Client: The target is a bacterial transposase: MAKRNSKTAAQQCRYYEVDNIFVYMVETYINGNFETFRRLYHELNKDARRDFMDFLLSEVEPTYWREILKQII

The starting antibody Fv is: VH: QVQLVQSGAEVKKPGASVKVSCKASGYTHDYYPVNWVRQAPRQGLEWMGMIFVGSGNTRYAQKFKDRVTMTRDTSTSTVYMELSSLRSEDTAVYYCARNLPNSFIITPAGYWGQGTLVTVSS VL: DIVMTQTPLSLSVTPGQPASISCRSSESLLNRFGLTLLYWYLHKPGQPPQLLIYLASNRASGVPDRFSGSGSGTDFTLKISRVEAEDVGVYYCMQSLSEPYTFGGGTKVEIK

This is the structural model for those sequences.
Amino acid sequence: MAKRNSKTAAQQCRYYEVDNIFVYMVETYINGNFETFRRLYHELNKDARRDFMDFLLSEVEPTYWREILKQII
Amino acid sequence: QVQLVQSGAEVKKPGASVKVSCKASGYTHDYYPVNWVRQAPRQGLEWMGMIFVGSGNTRYAQKFKDRVTMTRDTSTSTVYMELSSLRSEDTAVYYCARNLPNSFIITPAGYWGQGTLVTVSS
Amino acid sequence: DIVMTQTPLSLSVTPGQPASISCRSSESLLNRFGLTLLYWYLHKPGQPPQLLIYLASNRASGVPDRFSGSGSGTDFTLKISRVEAEDVGVYYCMQSLSEPYTFGGGTKVEIK
Repeated sequence: MAKRNSKTAAQQCRYYEVDNIFVYMVETYINGNFETFRRLYHELNKDARRDFMDFLLSEVEPTYWREILKQII
Repeated sequence: QVQLVQSGAEVKKPGASVKVSCKASGYTHDYYPVNWVRQAPRQGLEWMGMIFVGSGNTRYAQKFKDRVTMTRDTSTSTVYMELSSLRSEDTAVYYCARNLPNSFIITPAGYWGQGTLVTVSS
Repeated sequence: DIVMTQTPLSLSVTPGQPASISCRSSESLLNRFGLTLLYWYLHKPGQPPQLLIYLASNRASGVPDRFSGSGSGTDFTLKISRVEAEDVGVYYCMQSLSEPYTFGGGTKVEIK
């Protein structure tokens, strides 16, 4: 099992070499890589997962919300 | 294709009010906020505020807060901007501009109406 | 209010030559999610403004690839690799980090 609850958003950006981890997570979902999306989410610490939820609800088009949330139940 | 069609030009006297309409035609989605932006002659663009069409909630620039009212009619896909206590410096072209998604990110003022000239003169 | 400063005020460009427009904000436009809330619009004569670039560097749908945006923090640039007659108009940067949303003063691009 990958390390859960272990990374800030900044740490995950460095680890995966991406400019924005929240954007990358949504792109991963849109590309159909659901297992990778769930792994990225669960590796984030509690504060970063809260920030991802806030990002989703404030910056992402609403038609994606329900389906993305289903991936992390 | 989505279009925002605004009401026609208006001429007003100082102290009057004006109400400009902005109707969505084609595909319409009442979730996305609509901004109001104006441009006075030989000047740049000035944001006045926005209305969240789904809820009717509004956010006004402090400069206009006491004089502007934004409303919507979801049954006709139309938003309105009313500016009261008009002054000569309110002479401008008034635009509505709807937020749009680009990819999955909501972008402010992604699509604009044709503009409405409001002239305030004695 | 965040002040947006554009330079130059105008450009006169030979067709086919590049153009570059600068926009500077009075504070960083990076939000807490790591998005840079900077946008570029083109206002052609007789037409409504149109979105060119969102989030500093992404082309809006239908915008030719000769338009590119760059920059971060407080300093931003719009480049047109080859100016065409249809690119004439006034270019504005805008920020949406804080209300009121504010625009730069505009840069008029003309063909000479």

Consultant: All structures and changes in binding discussed here are computational predictions, not experimental observations.

Client: Numbering sequentially along the heavy chain (HC) and light chain (LC), the first trial is HC F104W. What happens?

Consultant: HC Phe104, in CDR-H3, lies against target Val23, Val26, Glu27, Ile30, Val60 and Tyr64, and shares a backbone hydrogen bond with Glu61. The variant ranks about level with the start, which remains the template, meaning the best design so far. Tryptophan keeps those contacts and adds target Phe55, which HC Ile105 loses. This largely hydrophobic patch seems to accept a bigger ring without rewarding it.

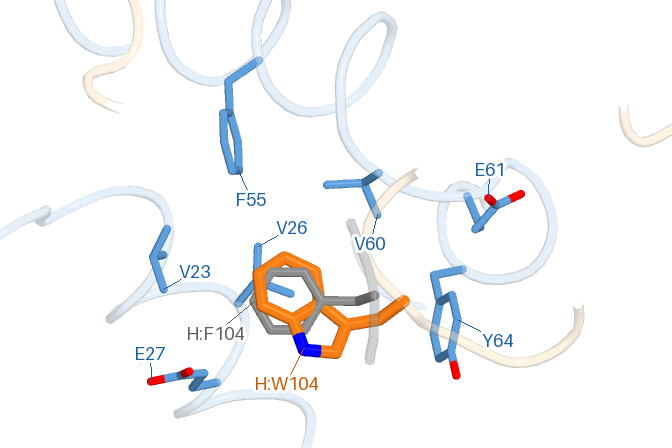
HC F104W, with the old side chain gray, the new one orange, and target residues including Val23, Phe55 and Tyr64 blue. Dashes in these pictures mark polar contacts in a single prediction; the text follows the consensus of the predictions, so the two can differ.

Client: What about HC P101K + LC F33T?

Consultant: HC Pro101, in CDR-H3, touches target Glu61. LC Phe33, in CDR-L1, nestles among target Phe22, Asp54, Phe55 and Glu59, while its backbone hydrogen-bonds to Asn20. The pair ranks lower than the template. No reliable pose emerges, and although losing the aromatic ring may matter, the mutations' effects cannot be separated.

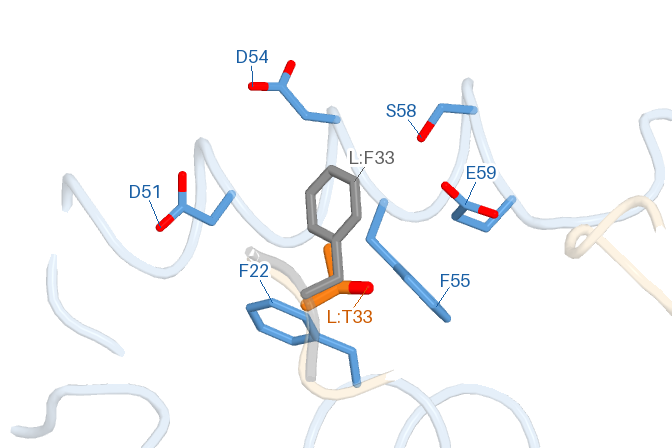
LC F33T overlaid on the template's pose, near target Phe22, Asp54 and Phe55.

Client: And HC I105K?

Consultant: HC Ile105, in CDR-H3, rests on target Phe55 and Glu59. Lysine is inferior by the score, and its placement is uncertain. Despite the nearby acid, a charged group may be a poor substitute for a branched hydrocarbon beside that ring.

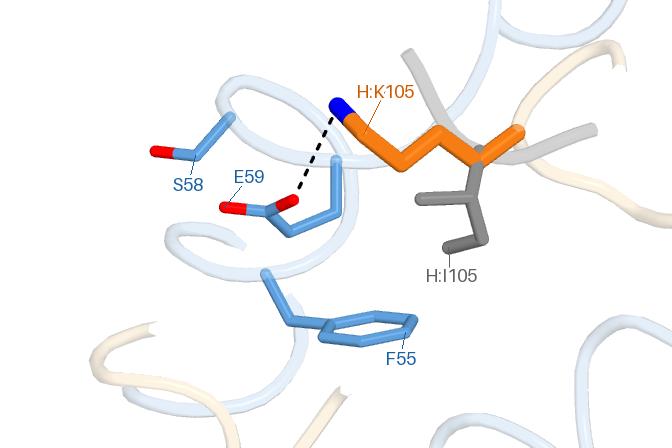
HC I105K beside target Phe55, Ser58 and Glu59.

Client: How does HC I106T + LC L35F fare?

Consultant: HC Ile106, in CDR-H3, contacts target Val60 and Glu61 and pairs its backbone with that of Glu59. LC Leu35, in CDR-L1, meets target Phe55 and Glu59. This combination ranks lower, with no dependable structure to inspect. Threonine offers less nonpolar surface and phenylalanine needs more room, so either could be responsible.

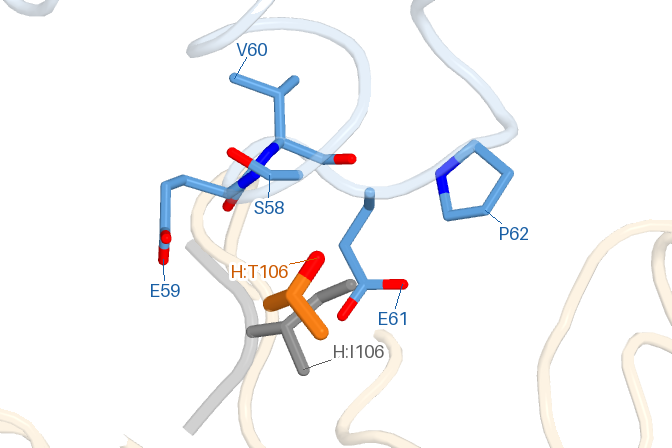
HC I106T alongside target Glu59, Val60 and Glu61.

Client: What does LC F33W do?

Consultant: It enlarges the ring that sits against target Phe22 and Phe55. The variant ranks far lower. Its contacts cannot be assigned with confidence, but this site may be too tight for an indole, unlike the one around HC Phe104.

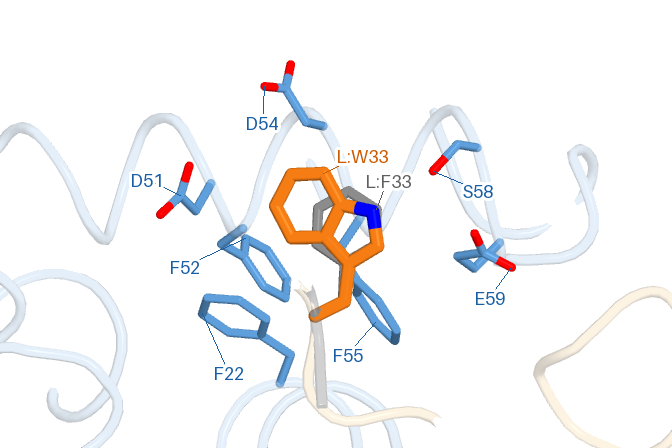
LC F33W overlaid on the template's pose, among target Phe22, Phe52 and Phe55.

Client: And LC F33R?

Consultant: The same phenylalanine also borders target Asp54 and Glu59. Arginine is greatly inferior by the score and yields no trustworthy pose. Presumably, any attraction to those acids fails to make up for the lost packing between rings.

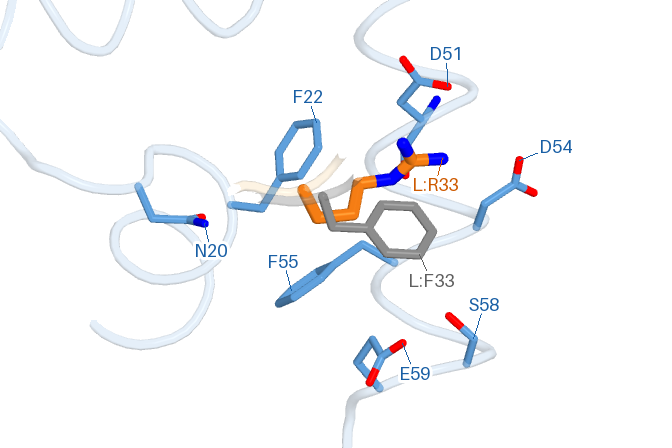
LC F33R overlaid on the template's pose, near target Asp54, Phe55 and Glu59.

Client: What comes of HC F104Y + LC F33D?

Consultant: Both phenylalanines cover hydrophobic surface, HC Phe104 around target Val26 and Ile30, and LC Phe33 around target Phe22 and Phe55. Together the mutations rank lower, and the binding geometry is unresolved. Burying either a hydroxyl or a carboxylate could be costly, particularly a carboxylate beside the target's acids.

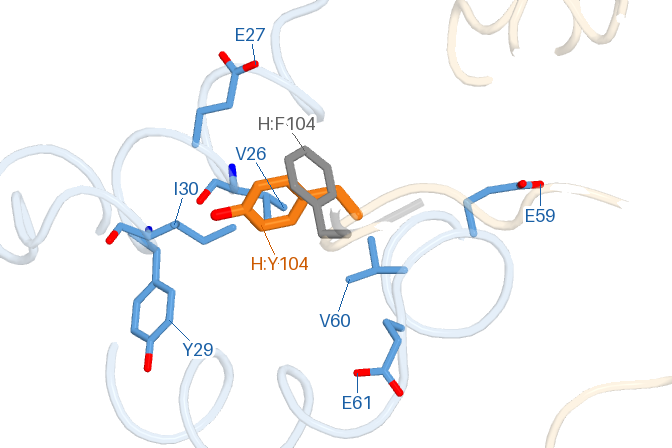
HC F104Y overlaid on the template's pose, near target Val26, Glu27 and Ile30.

Client: What about LC R32M?

Consultant: LC Arg32, in CDR-L1, forms salt bridges with target Asp51 and Asp54. With methionine, the design ranks far lower. There is no convincing pose, but the likely cause is the missing charge, since methionine is long and flexible yet cannot form either bridge.

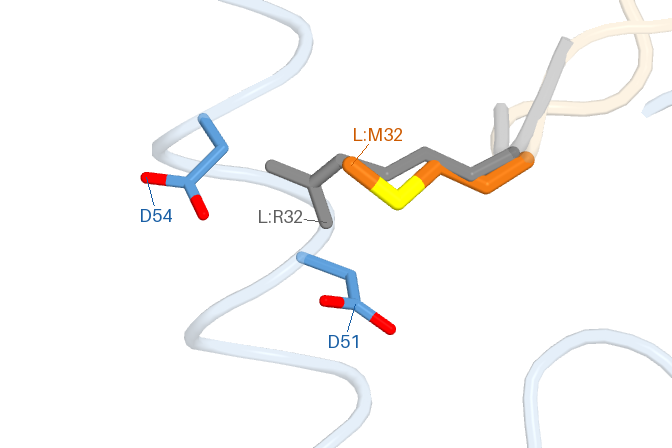
LC R32M overlaid on the template's pose, beside target Asp51 and Asp54.

Client: And HC Y32H + LC F33I?

Consultant: HC Tyr32, in CDR-H1, leans on target Glu61 and hydrogen-bonds to it, while LC Phe33 adjoins target Phe22 and Phe55. By the score, this pair is much inferior, and the model cannot place it reliably. Histidine may fall short of the glutamate, and isoleucine lacks a flat ring, but neither is tested alone.

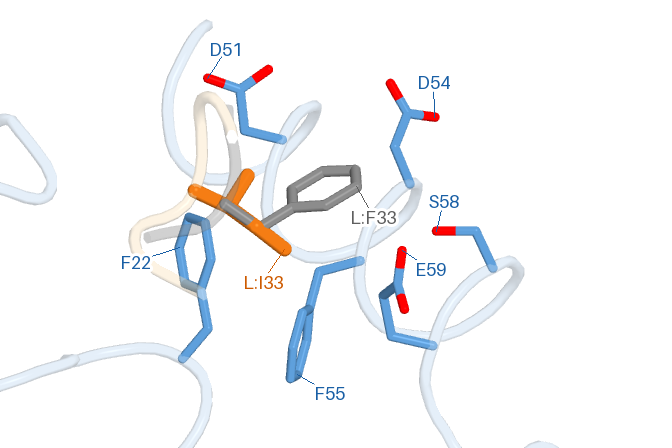
LC F33I overlaid on the template's pose, near target Phe22, Phe55 and Ser58.

Client: How about HC Y32Q + LC L35Q?

Consultant: These replace the tyrosine on target Glu61 and the leucine on target Phe55 and Glu59. The result ranks far lower, so the start is still the template. The new contacts are uncertain, though flexible, polar glutamine plausibly packs less well at one or both sites.

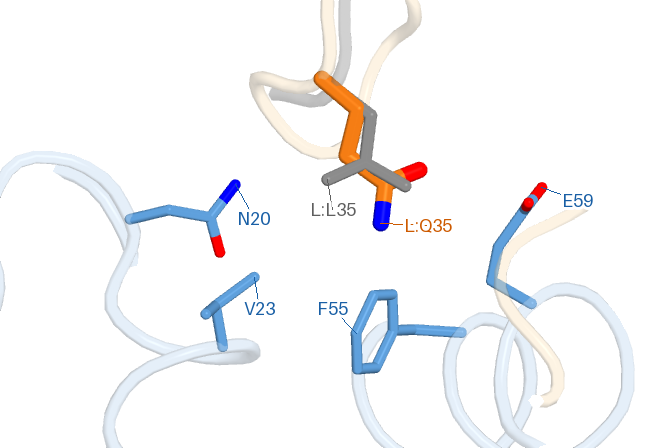
LC L35Q overlaid on the template's pose, near target Val23, Phe55 and Glu59.

Client: What happens with HC P33Y + HC F52L?

Consultant: Neither HC Pro33, in CDR-H1, nor HC Phe52, in CDR-H2, has a consistent target contact. The variant is superior by the score and becomes the template, with both mutations carried forward. Each new residue only grazes target Pro62, and HC Tyr32 loses its packing against target Glu61. These contacts do not explain the gain, and neither mutation can be credited individually.

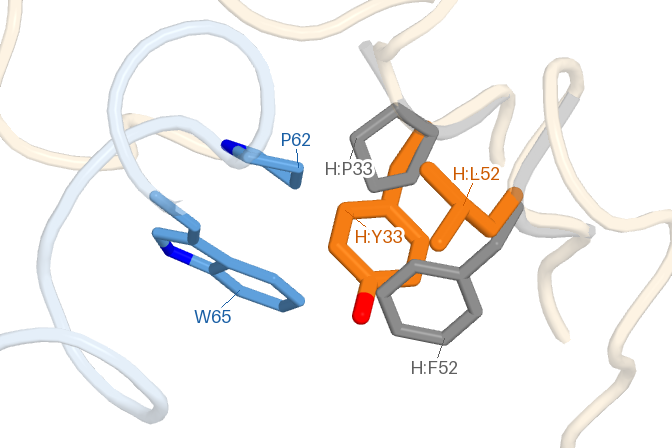
HC P33Y + HC F52L near target Pro62 and Trp65, with the previous binder overlaid on the new pose.

Client: And LC N31H on that template?

Consultant: LC Asn31, in CDR-L1, hydrogen-bonds to target Glu59. Histidine ranks far lower and leaves the pose in doubt. Its bulkier ring may be unable to reproduce the small amide's bonding geometry.

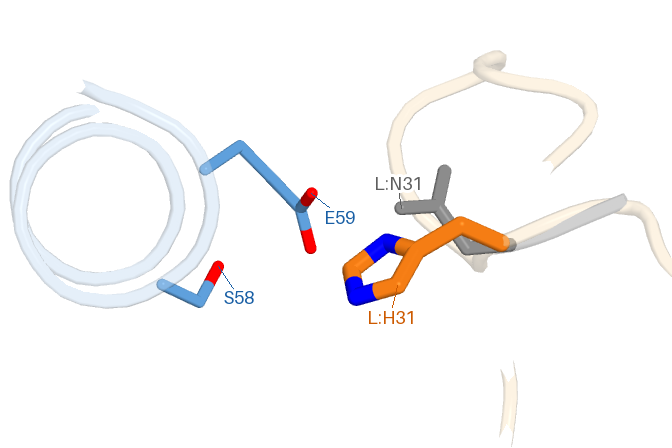
LC N31H beside target Ser58 and Glu59.

Client: What does HC Y31D do?

Consultant: HC Tyr31, in CDR-H1, lies against target Pro62 and Thr63. Aspartate ranks higher and joins the template. In this model it touches only target Pro62, which HC Ile106 now also reaches. A smaller residue may let that target loop settle closer to CDR-H3.

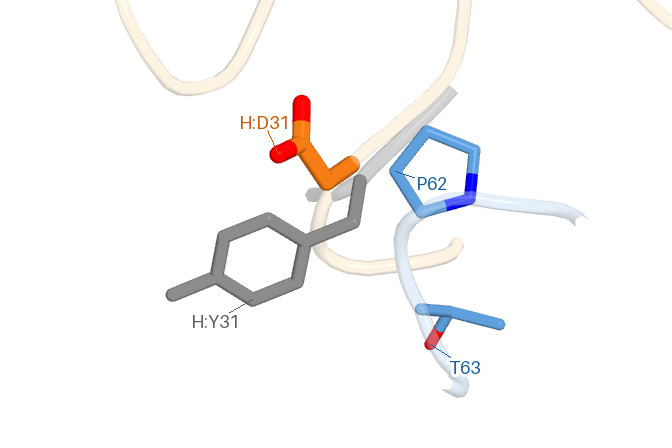
HC Y31D next to target Pro62 and Thr63.

Client: How does LC F33N compare?

Consultant: LC Phe33 still contacts target Phe22, Asp54, Phe55 and Glu59. Asparagine is far inferior by the score. It keeps the backbone bond to target Asn20 and contact with Phe55 and Glu59, even adding a hydrogen bond to Glu59. However, it loses target Phe22 and Asp54, and LC Arg32 loses its salt bridges. This suggests that the phenyl ring both fills its site and helps position its neighbor.

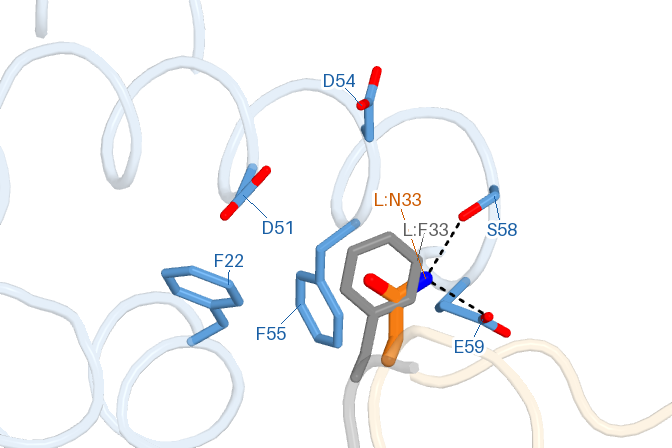
LC F33N among target Phe22, Asp51, Asp54, Phe55 and Glu59.

Client: What about HC S103K?

Consultant: HC Ser103, in CDR-H3, only brushes target Glu61. The ranking is essentially unchanged, so the template keeps serine. Lysine makes glancing contact with target Glu61 and Tyr64 but forms no salt bridge, which may be why its charge brings no benefit.

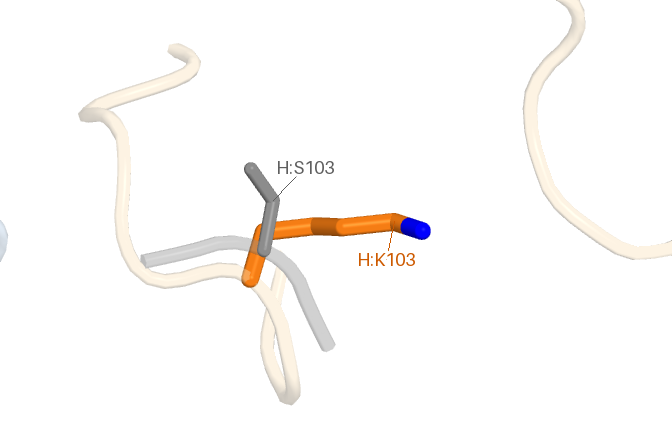
HC S103K, with no target residue near enough to be drawn.

Client: And LC L37K?

Consultant: LC Leu37, in CDR-L1, makes marginal contact with target Glu59. This variant ranks higher and becomes the template. The lysine forms a salt bridge with that glutamate, so the gain probably comes from turning a loose nonpolar contact into a charge pair.

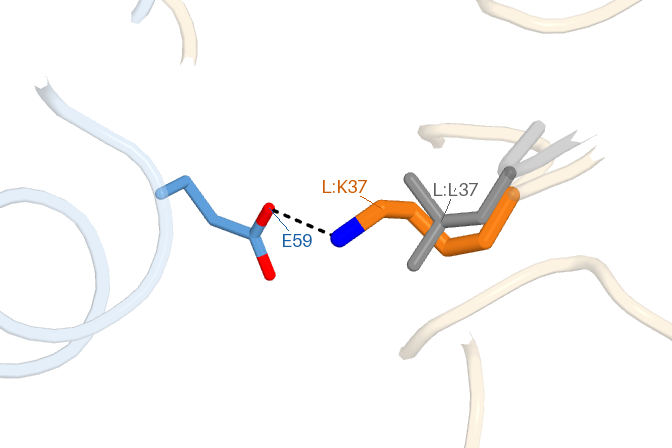
LC L37K beside target Glu59.

Client: Which design is best overall?

Consultant: The one carrying HC Y31D + HC P33Y + HC F52L + LC L37K, which ranks far higher than the start and has a confidently predicted interface: VH: QVQLVQSGAEVKKPGASVKVSCKASGYTHDDYYVNWVRQAPRQGLEWMGMILVGSGNTRYAQKFKDRVTMTRDTSTSTVYMELSSLRSEDTAVYYCARNLPNSFIITPAGYWGQGTLVTVSS VL: DIVMTQTPLSLSVTPGQPASISCRSSESLLNRFGLTKLYWYLHKPGQPPQLLIYLASNRASGVPDRFSGSGSGTDFTLKISRVEAEDVGVYYCMQSLSEPYTFGGGTKVEIK

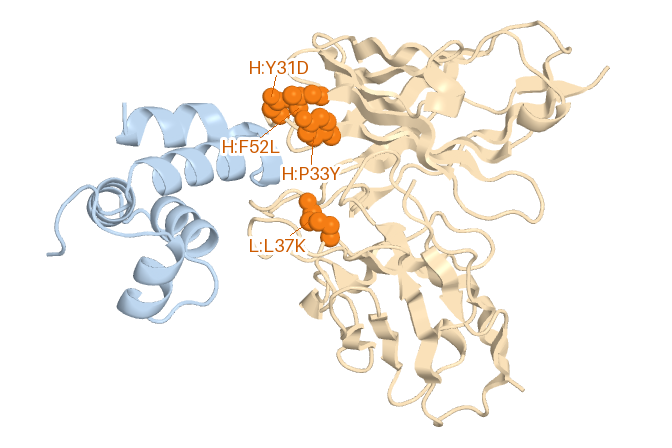
The whole final complex, with the target pale blue, the binder pale orange and side chains that differ from the start as orange spheres.

Client: What does this target want from a binder?

Consultant: The predictions favor aromatic packing flanked by well-placed positive charges. In CDR-L1, that means LC Phe33 against target Phe22 and Phe55, and LC Arg32 bridging target Asp51 and Asp54. Target Glu59 is best served by a small amide at LC Asn31, a positive charge at LC Lys37 and nonpolar contact from LC Leu35.

In CDR-H3, they favor phenylalanine or tryptophan at HC position 104 and hydrophobic HC Ile105, with backbone bonds from HC Phe104 and HC Ile106 to target Glu61 and Glu59, respectively. In the final model, HC Asn99 also hydrogen-bonds to target Glu61, HC Leu52 meets target Pro62 and Trp65, and the compact HC Asp31 touches target Pro62 and Thr63, bonding backbone to backbone with the latter.

The predictions argue against replacing LC Phe33, even with tryptophan, neutralizing LC Arg32 or putting histidine at LC position 31. Nearby acids alone do not justify a positive charge: among these trials, adding one helps only where it forms a modelled salt bridge without displacing substantial packing.